Mutations in an antibody Fv directed at ribosome-binding factor A

Target, ribosome-binding factor A: MKKKSSRLIRINEEIKKELSNLIRTELKDPRVNPMTTVVNVHTTSDLKHCKVFISVLGNEEDKEETVNALNKASSFIRTEIARLINLRNTPELKFIKDDSIEQSIHMSKIIDEISKKDE

Starting Fv, with the heavy and light chains each numbered sequentially: VH: EVQLVQSGAELKKPGESLKISCKASGYIFTEFFIVWVRQMPGEGLEWMGSIFPGDSDTRYSLSFEGRVTFSVDKSTTTAYLQWSSLKVSDSAIYYCARETVNLFSIFGFDPWGQGTLVTVSS VL: DIVMTQSPSSLSASVGDRVTITCRASQSVRNALNWYQQKPGKAPKVLIYAASNLQSGIPSRFSGSGSGSHFTLTISSLQPEDFATYYCQENLKLFTATFGQGTKVEIK

Here is the predicted structure of the unmutated complex.
């Protein structure tokens, strides 16, 4: 099985870093729970799609409201990320709530399988 | 230019159904809320609710839930406001407006449609 | 539920006067407060957003101030074209909004 490229790993690390910073310091909307954390980031090998796994402190309603707000704003967040990261193409962002460690691991495996198909 | 163009005035009788439209142009329709606002004769502005065309997520103010339906057609970039059974008290001007979903800043509703006059009389 | 209360309900003023309209929220809306102008027979248009930011294309005689639960719209030198009704509106939480009842400004 071929390993993910070192470029893809660096892209994921940069996206995670910048998203974490934006969410912590720049978001002003109260619908985004301030205890929101980027857990993991998975970008497809063609660099078109990026899944962002989010942990939100609070009840299921708070988690769902935060994820919904982030997904509605994903085009604006993508634009901010593109400005901060020097990529030719910035991937489309999809925010996914992190329900459990097991669910996060399962989703990571599914994303990797989709990435291999897209190659 | 960003524009919202609404359908023309309507004269209806109580009990009739009605669907009015708000055609959007000049921006990416699926990335902003469409907001509906009522203005009864001689009165102020009243938020009815909002719809996000990107996923059709919809929220009604308490006063309008169950009274109206919002919908969108992404292929024509058009939002709709619909009554199944009009009342005389629905006589008003109805505006659509655009609201950003920008989580980094607060903005007002911009632009507004020109309004649709709905008159319901026996 | 947030209640937005404007005062006064109406006022008359002369060309050149300084006019102040207030808007109070029943609970804090931070800076999520916008001001609109509506002329008779026309759609509203935004003047001020996020409490104090002047919308592009709006004359600099309009200004907004305040935060939390108390806000003001000021017209520094009233012009004949400023005859209109003015509304404050909060949108602290997306997917919700509340308008004040409006303030009618008449030119003497």
């Amino acid at each position: 099985m071929k390993k993910k490229s070192s470029r893809l790993i660096r892209i994921n690390e940069e996206i995670k870093k910048e998203l974490s910073n934006l969410i912590r310091t720049e978001l002003k909307d109260p619908r985004v729970n301030p205890m929101t954390t980027v857990v993991n980031v998975h970008t497809t090998s063609d660099l078109k799609h990026c899944k962002v796994f989010i942990s939100v402190l609070g009840n299921e309603e708070d988690k769902e409201e935060t994820v919904n707000a982030l997904n509605k704003a994903s085009s604006f967040i993508r634009t901010e990320i593109a400005r901060l990261i020097n990529l030719r193409n910035t991937p489309e962002l999809k925010f996914i709530k992190d329900d459990s460690i097991e669910q996060s691991i399962h989703m990571s495996k599914i994303i990797d399988e989709i990435s291999k198909k897209d190659e | 230019e960003v524009q919202l163009v609404q359908s023309g005035a309507e004269l209806k009788k109580p009990g009739e159904s009605l669907k009015i439209s708000c055609k959007a142009s000049g921006y990416i329709f699926t990335e902003f809320f469409i907001v509906w606002v009522r203005q009864m004769p001689g009165e102020g502005l009243e938020w009815m609710g909002s719809i996000f065309p990107g996923d059709s997520d919809t929220r009604y103010s308490l006063s309008f839930e169950g009274r109206v339906t919002f919908s969108v057609d992404k292929s024509t970039t058009t939002a709709y406001l619909q009554w199944s059974s009009l009342k005389v008290s629905d006589s008003a001007i109805y505006y659509c407006a655009r609201e950003t979903v920008n989580l980094f800043s607060i903005f007002g509703f911009d632009p507004w449609g020109q309004g649709t006059l709905v008159t319901v009389s026996s | 539920d947030i209640v937005m209360t404007q005062s006064p309900s109406s006022l008359s003023a002369s060309v050149g006067d300084r006019v102040t309209i207030t808007c109070r929220a029943s609970q804090s809306v931070r800076n999520a407060l916008n001001w609109y102008q509506q002329k008779p027979g026309k759609a509203p248009k935004v003047l001020i957003y996020a409490a104090s930011n002047l919308q592009s294309g709006i004359p600099s005689r309009f200004s907004g101030s305040g935060s939390g639960s108390h806000f003001t719209l000021t017209i520094s030198s009233l012009q004949p074209e400023d005859f209109a009704t003015y509304y404050c509106q909060e949108n602290l939480k997306l997917f919700t909004a509340t308008f004040g009842q409006g303030t009618k400004v008449e030119i003497k």

All structures and binding effects described here are computed predictions, and none has been measured.

Candidate 1. The mutation is heavy Leu103Asp, in CDR-H3. Leu103 lies against target Asp29, Ala69, Leu70 and Ala73, and its backbone forms a hydrogen bond with that of target Lys28. For the binder carrying Leu103Asp, association with the target is predicted to be strongly disfavored relative to the starting design, which remains the parent sequence. The mutant cannot be placed on the target with confidence, so its contacts are unknown. A likely reason is that a carboxylate would have to shed its water to enter a mostly nonpolar site, where it would also meet the like charge of target Asp29.

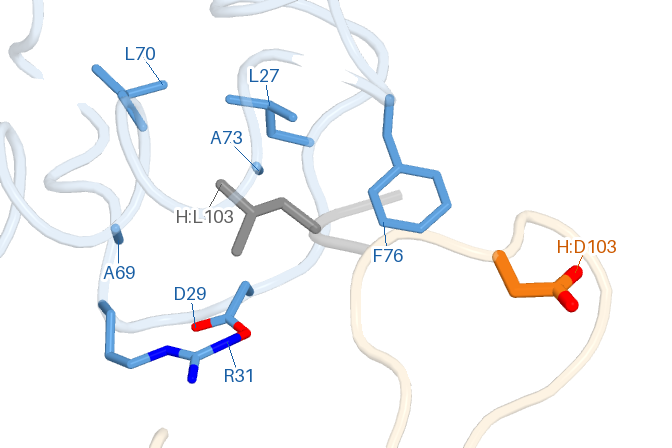
Heavy Leu103Asp laid onto the earlier design's pose near target Asp29, Ala69, Leu70 and Ala73, with the old side chain gray, the new one orange and target residues blue. In every panel, a dashed line is a polar contact in that particular model; the text goes by what most predictions agree on, which may be fewer bonds.

Candidate 2. Heavy Val101Ile adds a carbon to a CDR-H3 side chain that rests on Lys72, Ala73 and Phe76 of a target helix. The mutation is predicted to yield a tighter binder, and this candidate becomes the parent sequence. Ile101 contacts target Ala69 and Lys72. Heavy Leu103 now reaches target Leu27, and heavy Ile106 and light Arg30 both meet target Pro30, although heavy Phe104 loses contact with target Ile77. Isoleucine keeps the β-branched, nonpolar character of valine, and its extra reach may seat CDR-H3 better between the helix and the neighboring target loop.

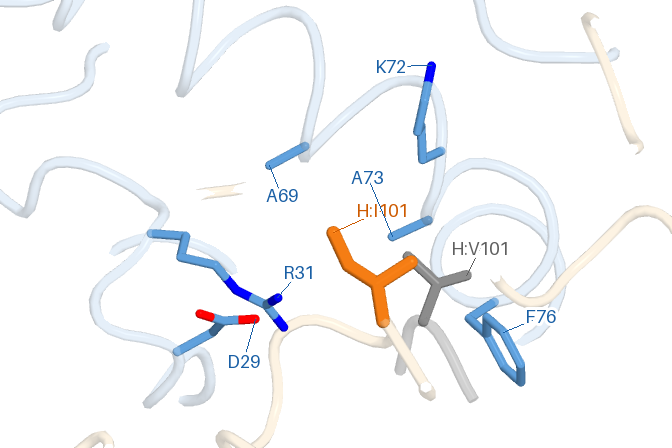
Heavy Val101Ile with target Ala69, Lys72, Ala73 and Phe76.

Candidate 3. Heavy Phe52Gln replaces a CDR-H2 ring that lies against target Lys72. Applied to this binder, it is predicted to be highly detrimental to binding, and the parent sequence is kept. No reliable bound arrangement emerges for the mutant. An aromatic face can support the hydrocarbon stem of a lysine and attract its positive charge, and a flexible amide probably offers little substitute for that surface.

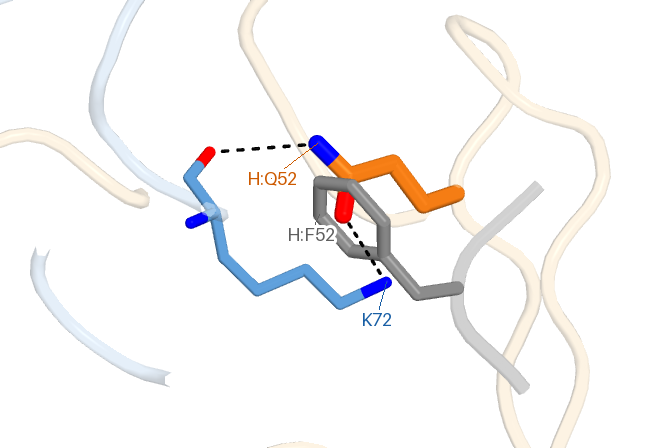
Heavy Phe52Gln with target Lys72.

Candidate 4. Light Leu92Lys puts a positive charge in CDR-L3, where the leucine contacts target Pro30. The predicted effect on binding has no clear direction, and the parent sequence stands. Lys92 only grazes target Pro30 and Arg31. The leucine contact therefore seems to contribute little, and the position may be exposed enough for the new charge to stay in water.

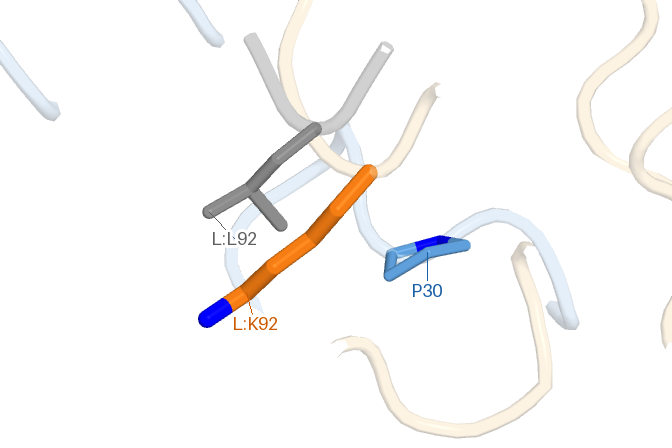
Light Leu92Lys with target Pro30.

Candidate 5. Heavy Ser105Gly removes the side chain from a CDR-H3 residue that makes only glancing contact with target Asp29. The predicted outcome for binding is a decline, so the mutation is not carried forward. Gly105 is similarly marginal, brushing target Lys28 and Asp29, and the contacts do not explain the result. Glycine may make the loop more flexible and thus more costly to order on binding.

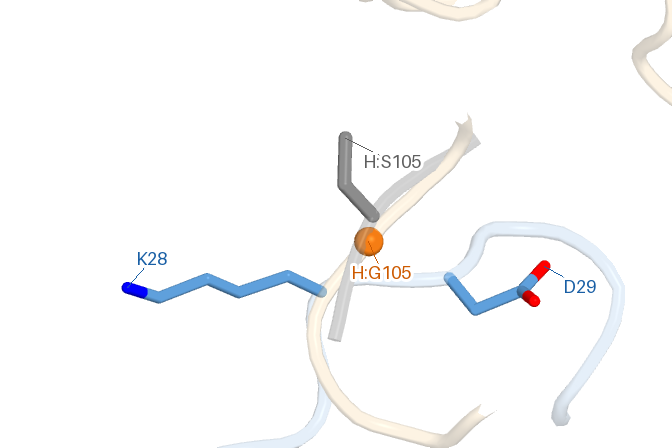
Heavy Ser105Gly with target Lys28 and Asp29.

Candidate 6. Heavy Phe52Ile exchanges the ring beside target Lys72 for a branched aliphatic side chain. For the binder carrying this mutation, predicted association is heavily disfavored relative to the parent sequence, which is retained. As with glutamine, the position of the mutant on the target is uncertain. Since a polar and a nonpolar replacement fare alike, hydrophobicity alone appears insufficient, and the flat aromatic shape is probably what suits the lysine.

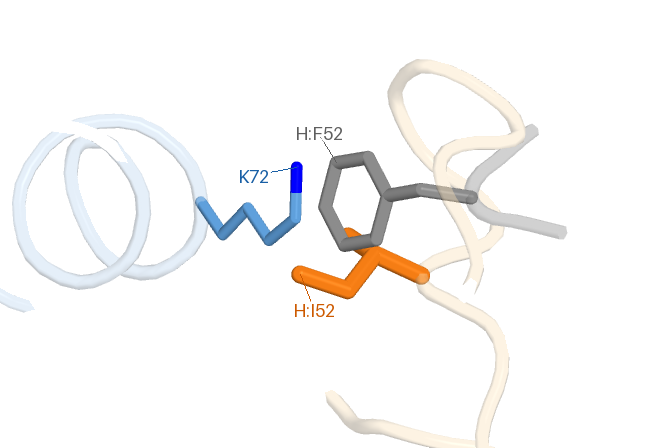
Heavy Phe52Ile with target Lys72.

Candidate 7. Heavy Leu103Val shortens a side chain that, in the current parent sequence, sits among target Leu27, Asp29, Val32, Ala69, Leu70, Ala73 and Ile77. The backbone of this residue is hydrogen-bonded to the backbone at target Lys28 and Asp29. The mutation is expected to yield a tighter binder and joins Val101Ile in the parent sequence. Val103 gives up the packing against Asp29 and Leu70 but keeps the other contacts, including the backbone bonds. A compact nonpolar residue may fit this pocket with less crowding, and β-branching favors the extended conformation suited to backbone pairing.

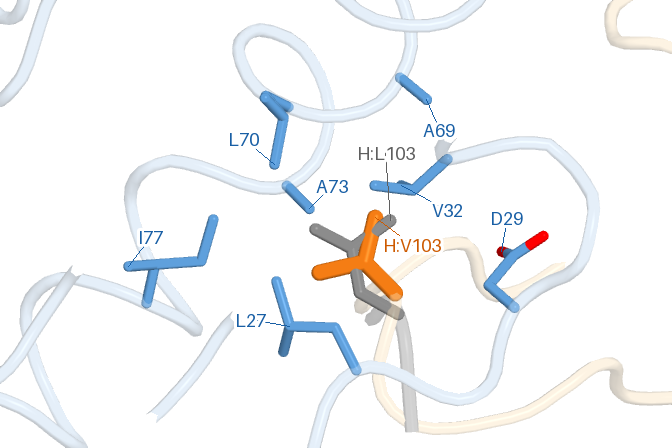
Heavy Leu103Val with target Leu27, Asp29, Val32, Ala69, Leu70, Ala73 and Ile77.

Candidate 8. Two mutations are made together, heavy Ile106Pro in CDR-H3 and light Asn91Trp in CDR-L3. Ile106 contacts target Pro30, and Asn91 makes a hydrogen bond involving the backbone with target Arg31. The pair is predicted to be beneficial for binding, and both enter the parent sequence. Pro106 lies against target Lys28, while Trp91 covers target Pro30 and Arg31. Heavy Thr100 gains a backbone hydrogen bond to Arg31, and heavy Glu31 and Ile101 pick up contact with target Phe76 and Lys72, respectively. In exchange, heavy Val103 leaves target Ala69, light Leu92 eases off Pro30, and light Leu94 leaves target Glu65. An indole offers a broad face to proline and arginine, and Pro106 may stiffen CDR-H3, but neither mutation is tested alone and the gain cannot be assigned to either.

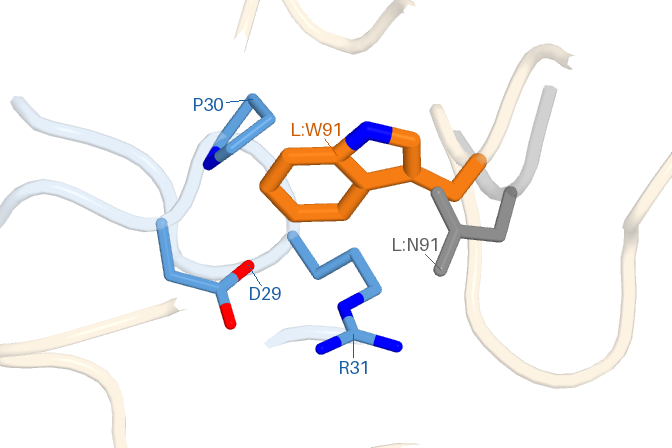
Light Asn91Trp with target Asp29, Pro30 and Arg31.

Candidate 9. Heavy Val103Met introduces a longer, unbranched side chain where valine now contacts target Leu27, Asp29, Val32 and Ala73. Predicted binding moves downward, and valine stays in the parent sequence. Met103 preserves the backbone bonds to target Lys28 and Asp29, and reaches target Leu70 in place of Ala73. Leucine also reached Leu70 and was also less favored than valine, so extending that far appears to bring no net benefit. The greater flexibility of methionine may add a further cost.

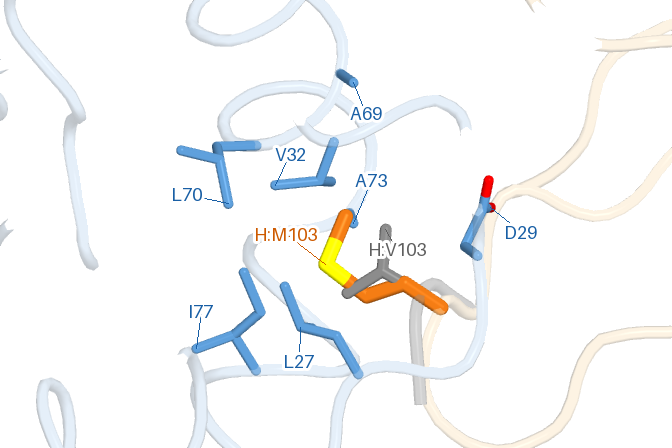
Heavy Val103Met with target Leu27, Asp29, Val32, Leu70 and Ala73.

Candidate 10. Heavy Val103Tyr places an aromatic ring in the same pocket, where valine both packs and pairs its backbone with the target loop. The predicted outcome for binding is a steep decline, and the parent sequence is unchanged. Tyr103 still touches target Leu27 and Ala73, but loses Asp29, Val32 and the backbone bonds. The disruption spreads, as heavy Asp57 stops packing against target Lys72, heavy Thr100 loses its bond to target Arg31, and heavy Phe104 leaves target Ile77. The ring is probably too large for the pocket and displaces CDR-H3.

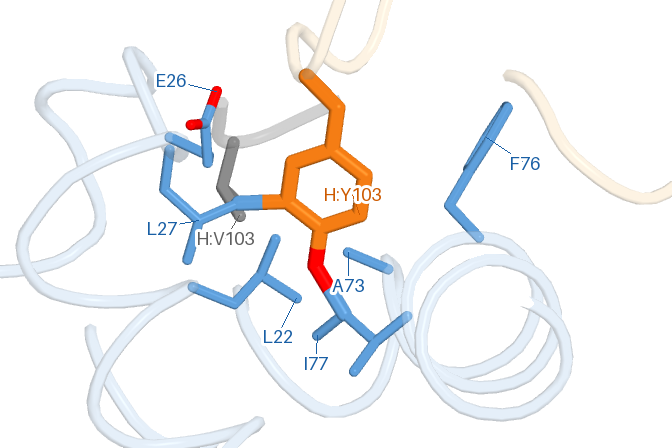
Heavy Val103Tyr near target Leu27, Ala73, Phe76 and Ile77, with the old binder laid onto the new pose.

Candidate 11. Heavy Asp57Gln neutralizes a CDR-H2 residue that packs against target Lys72, forms a salt bridge with it and hydrogen-bonds to target Asn68. For the binder carrying Asp57Gln, predicted association falls far below that of the parent sequence, so aspartate is kept. Gln57 makes no persistent contact with the target. The lost charge is the likely cause, although the added length may also spoil the geometry. The salt bridge from heavy Asp55 to the same lysine does not appear sufficient by itself.

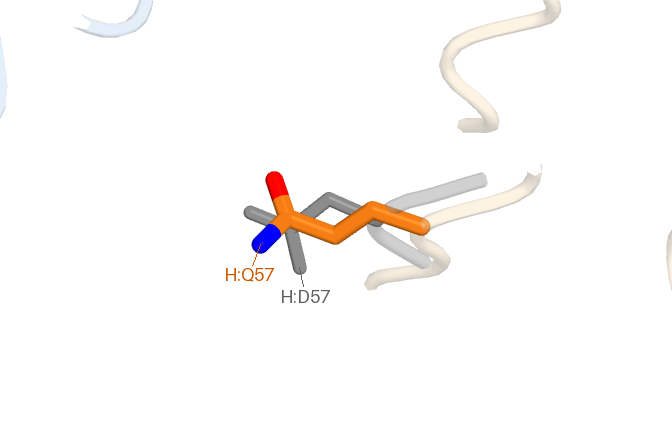
Heavy Asp57Gln with the old binder laid onto the new pose and no target residue close enough to be drawn.

Candidate 12. Heavy Phe104Tyr adds a hydroxyl to the CDR-H3 ring lodged among target Leu22, Glu26, Leu27, Ile77 and Glu80. This mutation is predicted to yield a much looser binder and is set aside. Tyr104 hydrogen-bonds to Glu80 and lies against it, but loses the rest of the site. Heavy Val103 also parts from target Val32, heavy Glu31 from target Phe76, and heavy Asp57 from target Asn68. The hydroxyl probably draws the ring out toward a polar partner, and the new bond does not repay the lost nonpolar burial.

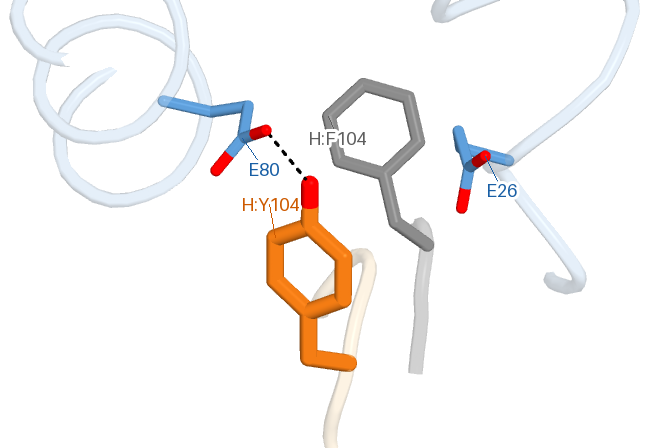
Heavy Phe104Tyr with target Glu26 and Glu80, with the old binder laid onto the new pose.

Candidate 13. Light Leu92Met alters a residue that now only skims target Pro30 and Arg31. Applied to this binder, the mutation is predicted to be roughly neutral for binding, and leucine remains in the parent sequence. Met92 does settle against Pro30, without evident benefit. Together with the lysine result, this suggests a tolerant position at the rim of the interface.

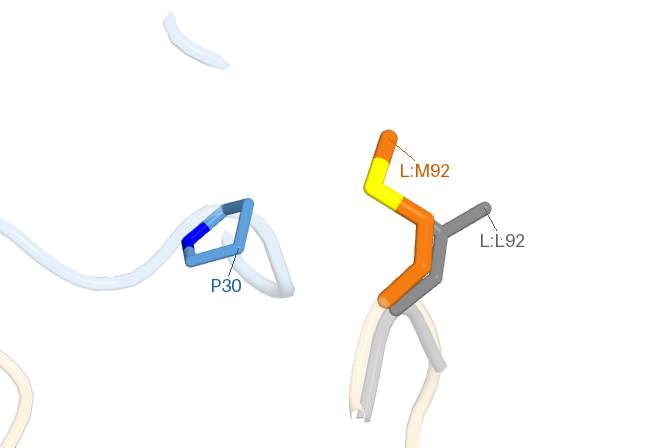
Light Leu92Met with target Pro30.

Candidate 14. Heavy Glu31Trp changes a CDR-H1 residue that hydrogen-bonds to target Ser75 and rests against both Ser75 and Phe76. Predicted binding moves sharply downward, and the mutation is not adopted. Trp31 touches the same target residues but lacks the hydrogen bond. Heavy Phe104 gains contact with target Phe76 while heavy Phe32 loses it, and the hydrogen bonds from heavy Asp57 to target Asn68 and from heavy Thr100 to target Arg31 disappear. The bulky indole may shift the Fv on the helix, compounding the loss of a polar partner for Ser75.

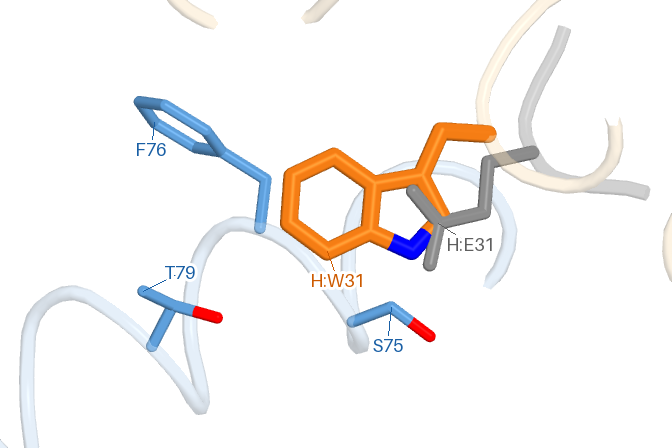
Heavy Glu31Trp with target Ser75, Phe76 and Thr79.

The best design overall is candidate 8, which carries heavy Val101Ile, Leu103Val and Ile106Pro together with light Asn91Trp. It is predicted to bind far better than the starting Fv, and its interface is modelled with confidence.

Final Fv: VH: EVQLVQSGAELKKPGESLKISCKASGYIFTEFFIVWVRQMPGEGLEWMGSIFPGDSDTRYSLSFEGRVTFSVDKSTTTAYLQWSSLKVSDSAIYYCARETINVFSPFGFDPWGQGTLVTVSS VL: DIVMTQSPSSLSASVGDRVTITCRASQSVRNALNWYQQKPGKAPKVLIYAASNLQSGIPSRFSGSGSGSHFTLTISSLQPEDFATYYCQEWLKLFTATFGQGTKVEIK

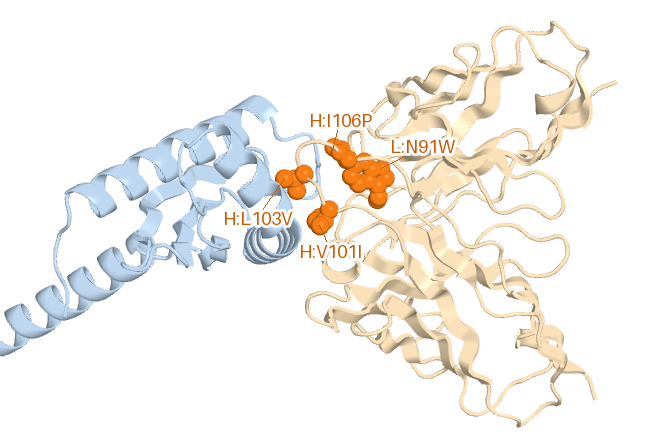
The whole final complex, with the target pale blue, the binder pale orange and the side chains that differ from the start shown as orange spheres.

The predictions favor a binder that fits CDR-H3 closely between the target helices and the loop running from Leu27 to Val32. Isoleucine is preferred to valine at heavy 101, where in the final design it spans target Ala69, Lys72, Ala73 and Phe76. Heavy 103 does best with compact, nonpolar valine, its backbone paired with target Lys28 and Asp29, and charged, longer or aromatic side chains are to be avoided there. Heavy 104 calls for phenylalanine, without a hydroxyl, against target Leu22, Leu27 and Ile77, and glycine is disfavored at heavy 105.

Around target Lys72, the predictions favor aromatic surface and negative charge, particularly heavy Phe52 and Asp57, accompanied by the untested heavy Phe33, heavy Asp55 and light Phe95. Near target Ser75, heavy 31 is better served by hydrogen-bonding glutamate than by a bulky ring. Along target Lys28, Pro30 and Arg31, heavy Pro106 and light Trp91 are favored as a pair, while light 92 accepts leucine, lysine or methionine with little predicted difference.